# Side-chain requirements for a minibinder against HcpC

The target was the protein annotated as beta-lactamase HcpC from Neisseriaceae. Its binding site was a broad, mostly helical surface on which aromatic side chains and small nonpolar patches lay among acidic and other polar groups.

Target sequence: MTEQTEQDLGLIAYQQGDYETAFAEWHKLALNDNPQACHNIAMLYEMGQGVEQDLELAKHWCEQAIKLGLVEAQHHLGYLLLESDPIAALECWQKAAEAGLAQAQYDLGGQYAAGDIIPQDNDTAADWYEEAAMQGHTEAQFHLGVLYANAEQYANARHWWLQAAEQGHELAQFNLQRMKEMGL

Starting binder sequence: MTIEEAAELGEAFLDSDDDDEEKRQRLIQLLTKAIRRESRKDRRKAYIGGGGGSSSSIAAAAVLSALVLRR

Computed backbone of the complex, before any changes:
């Protein structure tokens, strides 16, 4: 590995709002099979930053990052598919969640809790949220607490909200104070 | 639906004499979904390797708490 790959010139340009430079730097890295650069290019196409927005190219570059082993790109492809092919989107999130990506576990749990694309299943939602929560995913800890509180399992809700609150989660802190005021 | 619109629907339910459990559950789902969407506005940062953050409306949090912890 060269020292050049430890200095992400694309990220520096991106943070400065110089999206054309960010694209040029990441495109060079992507042509050399850098999975994160492939994924960053996908994001630029998704948002139309430094290039004309093109969702098909965004999907293409996510797929290249996936082939190169980037689990985050599998999760991102799910987002890109969500409106056009919701079932394929869930399959992408399932793969990323099974690979251990806490954000995918959280998002998959959220879909089971919401019941939009698939029938609501709070038990499955809780199982996926718990996987993410055990990894320290703060939003999963919060929403797992919501599922428990809604089921009137207040000791379990307090357990998970305490963990989220310890990480600075404001809604968890608010709910713990509310429980205390109610004698729960 | 926006987080503000979801909070307004929740507030209207809490201010009424309505004790429809199915409606309460739908409002909890709507608020939870809206709060999750609001906290994901930094998705781009999470993918590019920047630190992810979450943000939530305090008003929506209060409504969700009242809906979820109501007996």
């Amino acid at each position: 590995m060269t020292e050049q790959t430890e200095q992400d010139l694309g990220l520096i340009a991106y943070q400065q709002g110089d999206y054309e430079t960010a694209f040029a730097e990441w495109h060079k890295l992507a042509l050399n099979d850098n999975p994160q650069a492939c994924h960053n290019i996908a994001m630029l196409y998704e948002m139309g930053q430094g290039v004309e927005q093109d969702l098909e190219l965004a999907k293409h570059w996510c797929e290249q990052a996936i082939k190169l082993g980037l689990v985050e790109a599998q999760h991102h492809l799910g987002y890109l598919l969500l409106e056009s092919d919701p079932i394929a989107a869930l399959e992408c999130w399932q793969k990323a969640a099974e690979a251990g990506l806490a954000q995918a576990q959280y998002d998959l749990g959220g879909q089971y809790a919401a019941g939009d694309i698939i029938p609501q299943d709070n038990d499955t939602a809780a199982d996926w949220y718990e996987e993410a929560a055990m990894q320290g995913h703060t939003e999963a800890q919060f929403h797992l607490g919501v599922l428990y509180a809604n089921a009137e399992q207040y000791a379990n809700a307090r357990h998970w909200w305490l963990q989220a609150a310890e990480q600075g989660h404001e809604l968890a802190q608010f709910n713990l104070q509310r429980m205390k005021e109610m004698g729960l | 639906m926006t987080i503000e619109e979801a909070a307004e629907l929740g507030e209207a339910f809490l201010d009424s004499d309505d004790d429809d459990e199915e409606k309460r559950q739908r409002l909890i789902q709507l608020l939870t979904k809206a709060i999750r969407r609001e906290s994901r506005k930094d998705r781009r940062k999470a993918y590019i390797g920047g630190g992810g953050g979450s943000s939530s409306s305090i008003a929506a949090a209060a409504v969700l708490s009242a809906l979820v912890l109501r007996r």

The 71-residue minibinder met this site with its second and third helices. No binding was measured: the structures were predictions, and every outcome was inferred from them. Each variant was compared with the baseline, the best design up to that point, and all substitutions were made in the binder.

## 1. L69V

Leu69, in binder helix 3, lay against target Trp161, Arg178, Met179 and Met182. With valine in its place the design ranked about the same, and the baseline was kept. Val69 lost the methionines but still reached Trp161 and Arg178, adding a backbone hydrogen bond to the latter. The methionine contacts therefore appeared dispensable or readily offset.

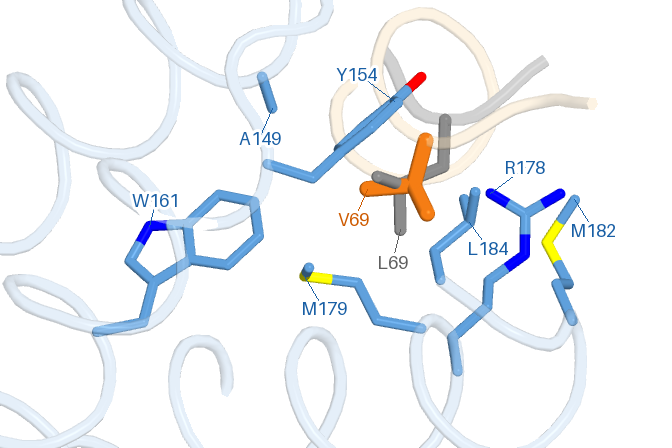
L69V beside target Trp161, Arg178, Met179 and Met182, with the old side chain in gray, the new one in orange and target residues in blue. Here and below, any dashes link polar atoms that lie close in one sampled model; a bond that most other predictions lack is treated as absent in the text.

## 2. Q25R

Arginine replaced Gln25, a helix 2 residue that hydrogen-bonded to target Asn150. The variant ranked worse and was set aside. It could not be placed reliably on the target, but a neutral amide plausibly suited Asn150 better than a longer, charged side chain.

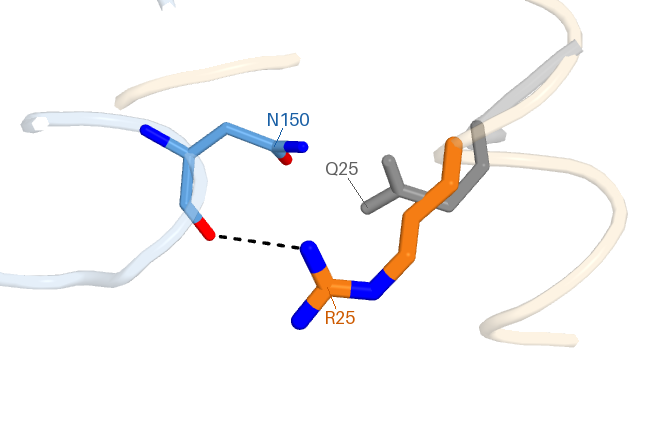
Q25R shown with target Asn150.

## 3. A61F and S65I

In helix 3, Ala61 touched target Leu171 and Ser65 hydrogen-bonded to target Asn175. Changing them to phenylalanine and isoleucine made the design rank far worse, and neither was retained. The binding geometry was uncertain. Crowding or loss of the serine hydroxyl could have been responsible, but the two substitutions were not tested separately.

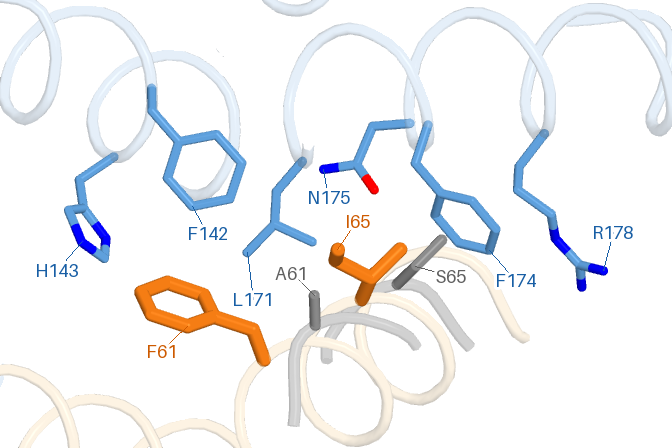
A61F and S65I near target Phe142, Leu171 and Asn175.

## 4. Q25I and T32R

Isoleucine replaced Gln25, the partner of target Asn150, while arginine replaced Thr32, which had no consistent target contact. This pair ranked far worse and was dropped. No dependable complex emerged. Isoleucine could not supply the amide's hydrogen bond, and arginine added bulk and charge, so either might have done the damage.

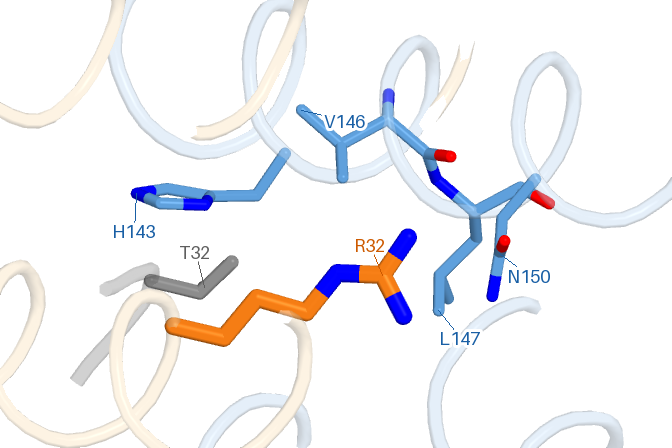
T32R near target His143, Val146 and Asn150, with the variant superimposed on the earlier design's pose.

## 5. R43N

Binder Arg43, which rested against target Tyr79 from helix 2, was changed to asparagine. The variant ranked far better and became the baseline. Asn43 kept the contact with Tyr79 and added a hydrogen bond to it. Elsewhere, binder Thr32 reached target Ala113 and Ala114, and binder Arg40 formed a salt bridge with target Asp116. Removing a flexible, positive side chain from this arginine-rich face may have let the helix seat more favorably.

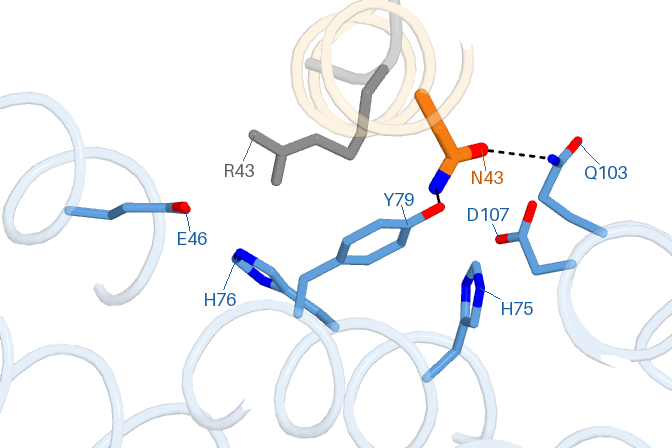
R43N among target His75, Tyr79, Gln103 and Asp107.

## 6. R40G

Besides its salt bridge, Arg40 of helix 2 lay along target Tyr79, Leu82 and Trp93. Glycine at this position ranked worse, so the arginine stayed. Gly40 only grazed Tyr79, and binder Thr32 lost its contacts with the target alanines. The likely costs were an uncovered hydrophobic patch and glycine's tendency to destabilize helices.

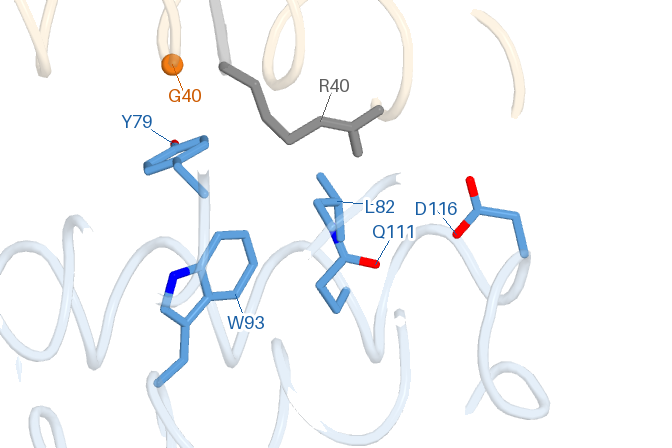
R40G with target Tyr79, Leu82, Trp93 and Asp116.

## 7. R24Y and A66W

Arg24 in helix 2 and Ala66 in helix 3 made only glancing contact with target Asn150 and Arg178, respectively. Introducing tyrosine and tryptophan gave a design that ranked far worse and was discarded. Its placement was unresolved, and the marginal original contacts did not explain so large a decline.

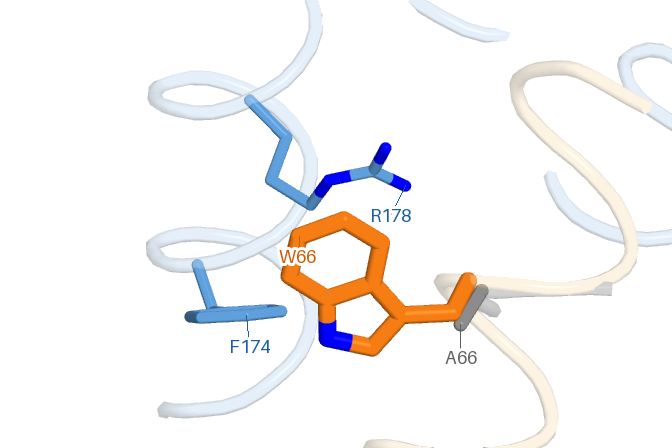
A66W beside target Phe174 and Arg178.

## 8. K33H and S65H

Histidine replaced both Lys33, which touched target Ala114 from helix 2, and Ser65, the hydrogen-bond partner of target Asn175. The result ranked far worse, leaving the baseline unchanged. The prediction settled on no clear arrangement. An imidazole ring may have been too large for the serine's space, although losing the lysine could also have mattered.

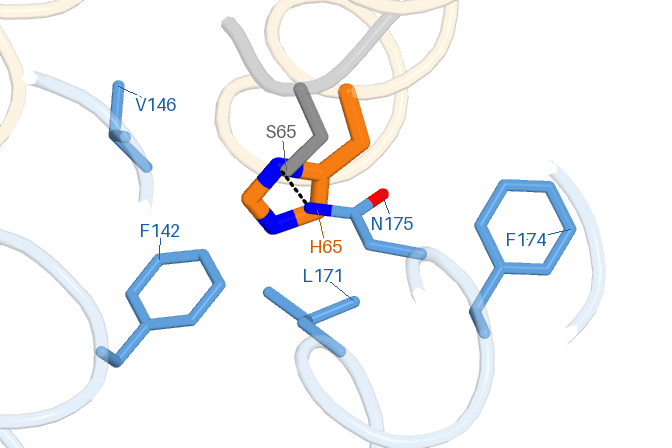
S65H among target Phe142, Val146 and Asn175.

## 9. R36Y and L69E

Arg36 in helix 2 contacted target Tyr106 and Gly110, hydrogen-bonding to the tyrosine, while Leu69 occupied the patch around target Trp161. With tyrosine and glutamate in their respective places, the variant ranked far worse and was not carried forward. Its contacts could not be assigned with confidence. A carboxylate in a largely nonpolar patch was one plausible cause, and a rigid ring close to Gly110 was another.

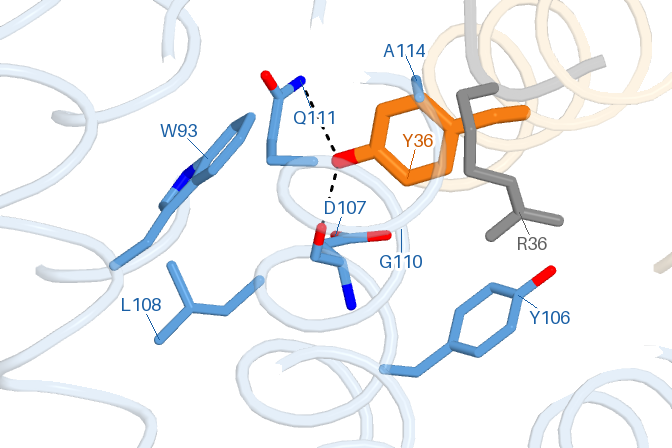
R36Y near target Tyr106, Asp107, Gly110 and Ala114.

## 10. K33E and V68F

Lys33, next to target Ala114, became glutamate, and Val68, which sat against target Val146, Ala149 and Asn150 from helix 3, became phenylalanine. The combination ranked far worse and was rejected. Without a trustworthy model of the complex, repulsion from nearby target Asp116 and crowding by the phenyl ring both remained possible explanations.

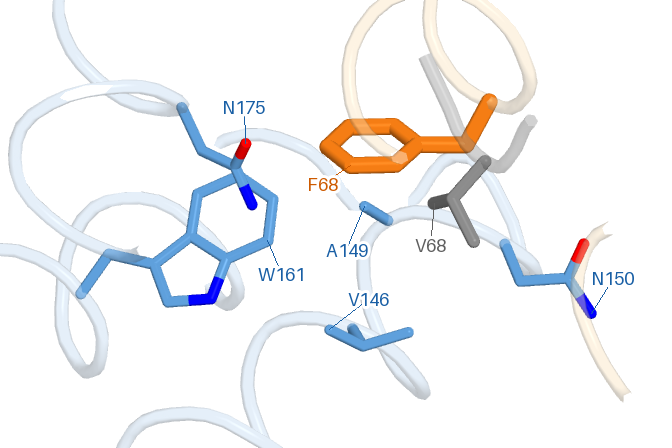
V68F beside target Val146, Ala149 and Asn150.

## 11. R36V

Arg36, still in contact with target Tyr106 and Gly110, was replaced by valine. This substitution ranked better and was adopted into the baseline. Val36 gave up Tyr106 and nestled against target Gly110 and Ala114. Binder Ile28 also reached target Asn150, while binder Gln29 and Arg40 gained hydrogen bonds to target Gln120 and Gln111, respectively. A compact nonpolar side chain probably matched the shallow glycine and alanine surface well enough to outweigh the lost hydrogen bond.

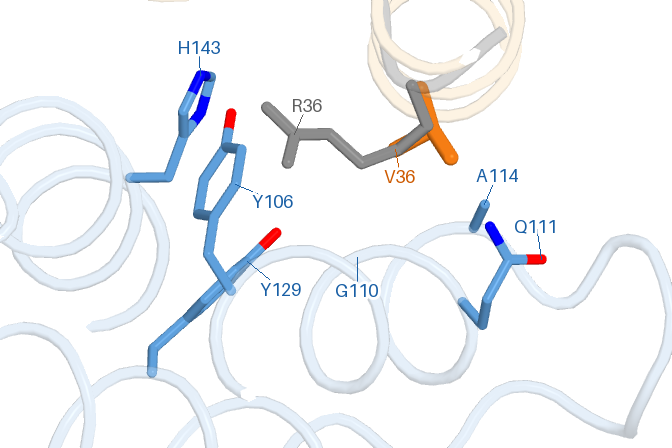
R36V with target Tyr106, Gly110 and Ala114.

## 12. S65L and A66L

Leucines replaced Ser65, which hydrogen-bonded to target Asn175, and Ala66, which had no persistent partner. The design ranked far worse, and both original residues were kept. No reliable binding mode was predicted. Every replacement of Ser65 had now accompanied a large decline, suggesting a need for a small polar residue, though each came with another substitution.

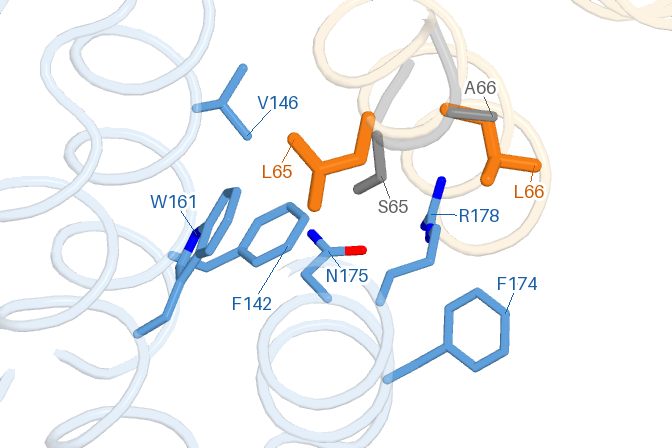
S65L and A66L near target Phe174, Asn175 and Arg178, with the variant overlaid on the earlier design's pose.

## 13. R40I and G53I

Arg40 touched target Tyr79 and Leu82, hydrogen-bonded to target Gln111 and paired with target Asp116, whereas Gly53, in a binder loop, made no lasting contact. With isoleucine at both positions, the variant ranked better and became the baseline. Ile40 lay against target Tyr79, Trp93 and Asp107, and Ile53 reached target Glu139. Unlike glycine, isoleucine at position 40 still covered the aromatic patch, which suggested that nonpolar bulk mattered more there than charge. The gain could not be assigned to either substitution alone.

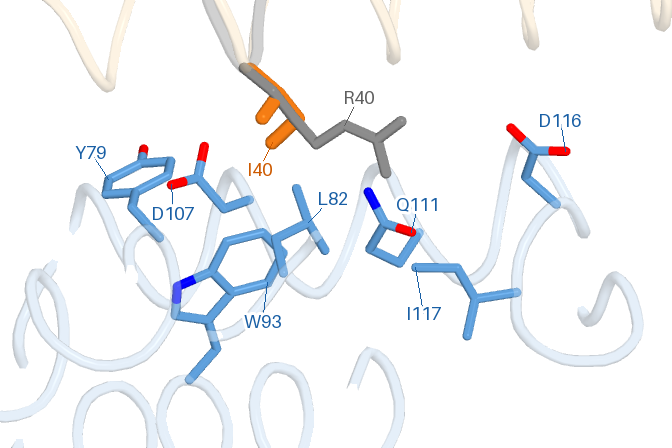
R40I among target Tyr79, Trp93, Asp107 and Asp116.

## 14. A62G

Ala62 of helix 3, which leaned on target Leu171, was reduced to glycine. The ranking was essentially unchanged, and alanine was retained. Gly62 scarcely reached Leu171, while binder Arg71 gained a salt bridge with target Glu152. Either the methyl group contributed little or the new pairing may have compensated for it.

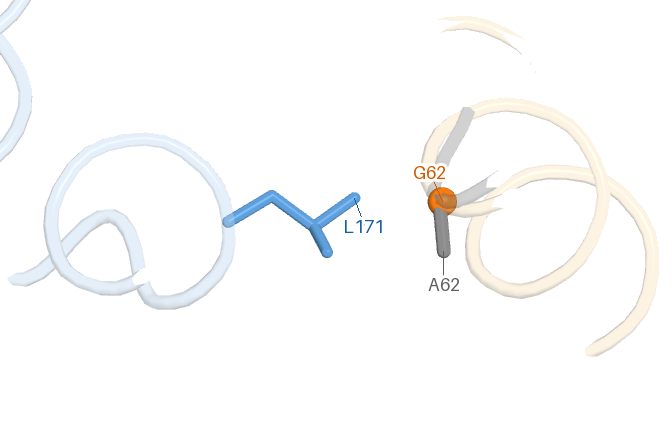
A62G next to target Leu171.

## 15. N43Y

Binder Asn43, which by now hydrogen-bonded to target Asp107, was exchanged for tyrosine. The variant ranked about level with the baseline and did not replace it. Tyr43 contacted target His75, Tyr79 and Gln103, but binder Tyr47 lost its hold on His75, so gains and losses may have cancelled. Tolerance of a large ring hinted that the original arginine's drawback had been charge or flexibility more than size.

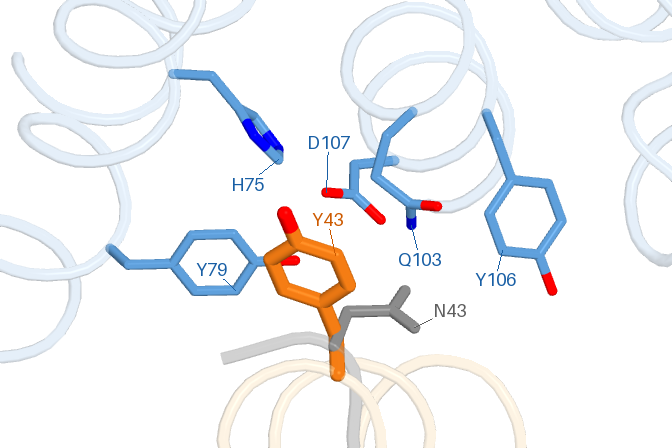
N43Y with target His75, Tyr79, Gln103 and Asp107.

## 16. Y47W and I53V

Binder Tyr47 in helix 2 lay among target His39, His75, His76 and Tyr79, hydrogen-bonding to His75 and the backbone of target Glu72, while Ile53 touched target Glu139. Substituting tryptophan and valine left the ranking about the same, and the baseline stood. Trp47 lost His75 and the hydrogen bonds but kept the other ring contacts, and Val53 still met Glu139. Aromatic packing thus seemed more important at position 47 than the hydroxyl.

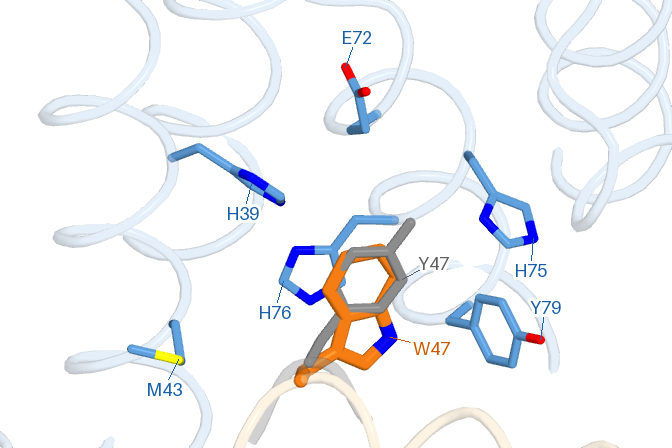
Y47W among target His39, Glu72, His75, His76 and Tyr79.

## The best design and what the target favored

The best design came from variant 13. It carried R36V, R40I, R43N and G53I, ranked far better than the start, and had a confidently predicted interface.

Final binder sequence: MTIEEAAELGEAFLDSDDDDEEKRQRLIQLLTKAIVRESIKDNRKAYIGGGGISSSSIAAAAVLSALVLRR

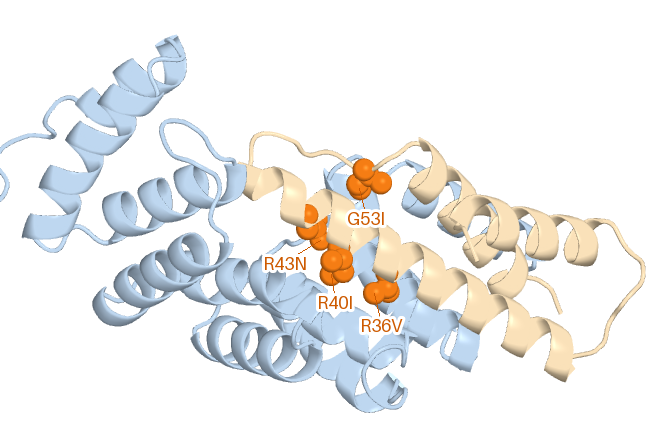
The whole final complex, with the target in pale blue, the binder in pale orange and side chains that differ from the start as orange spheres.

Along binder helix 2, the predictions favored uncharged residues in place of three arginines. Position 36 suited a compact nonpolar side chain against target Gly110 and Ala114, and position 40 suited nonpolar bulk over target Tyr79 and Trp93. Position 43, the site of the largest gain, accepted asparagine or tyrosine. Flanking these were an aromatic ring at position 47, among the target histidines, and glutamine at position 25, opposite target Asn150. Positive charge still had a place, since binder Arg37 and Arg44 formed modelled salt bridges with target Asp116 and Glu46, respectively.

On helix 3, the favored designs kept alanine at position 61, serine at 65 facing target Asn175, and aliphatic residues at 64, 68 and 69 over the surface around target Val146, Ala149 and Trp161. Modest trimming at position 62 or 69 was tolerated.

The predictions argued directly against arginine at position 25 and glycine at 40. They also discouraged larger residues at 61, 65, 66 and 68, and glutamate at 33 or 69, although that evidence came only from paired substitutions.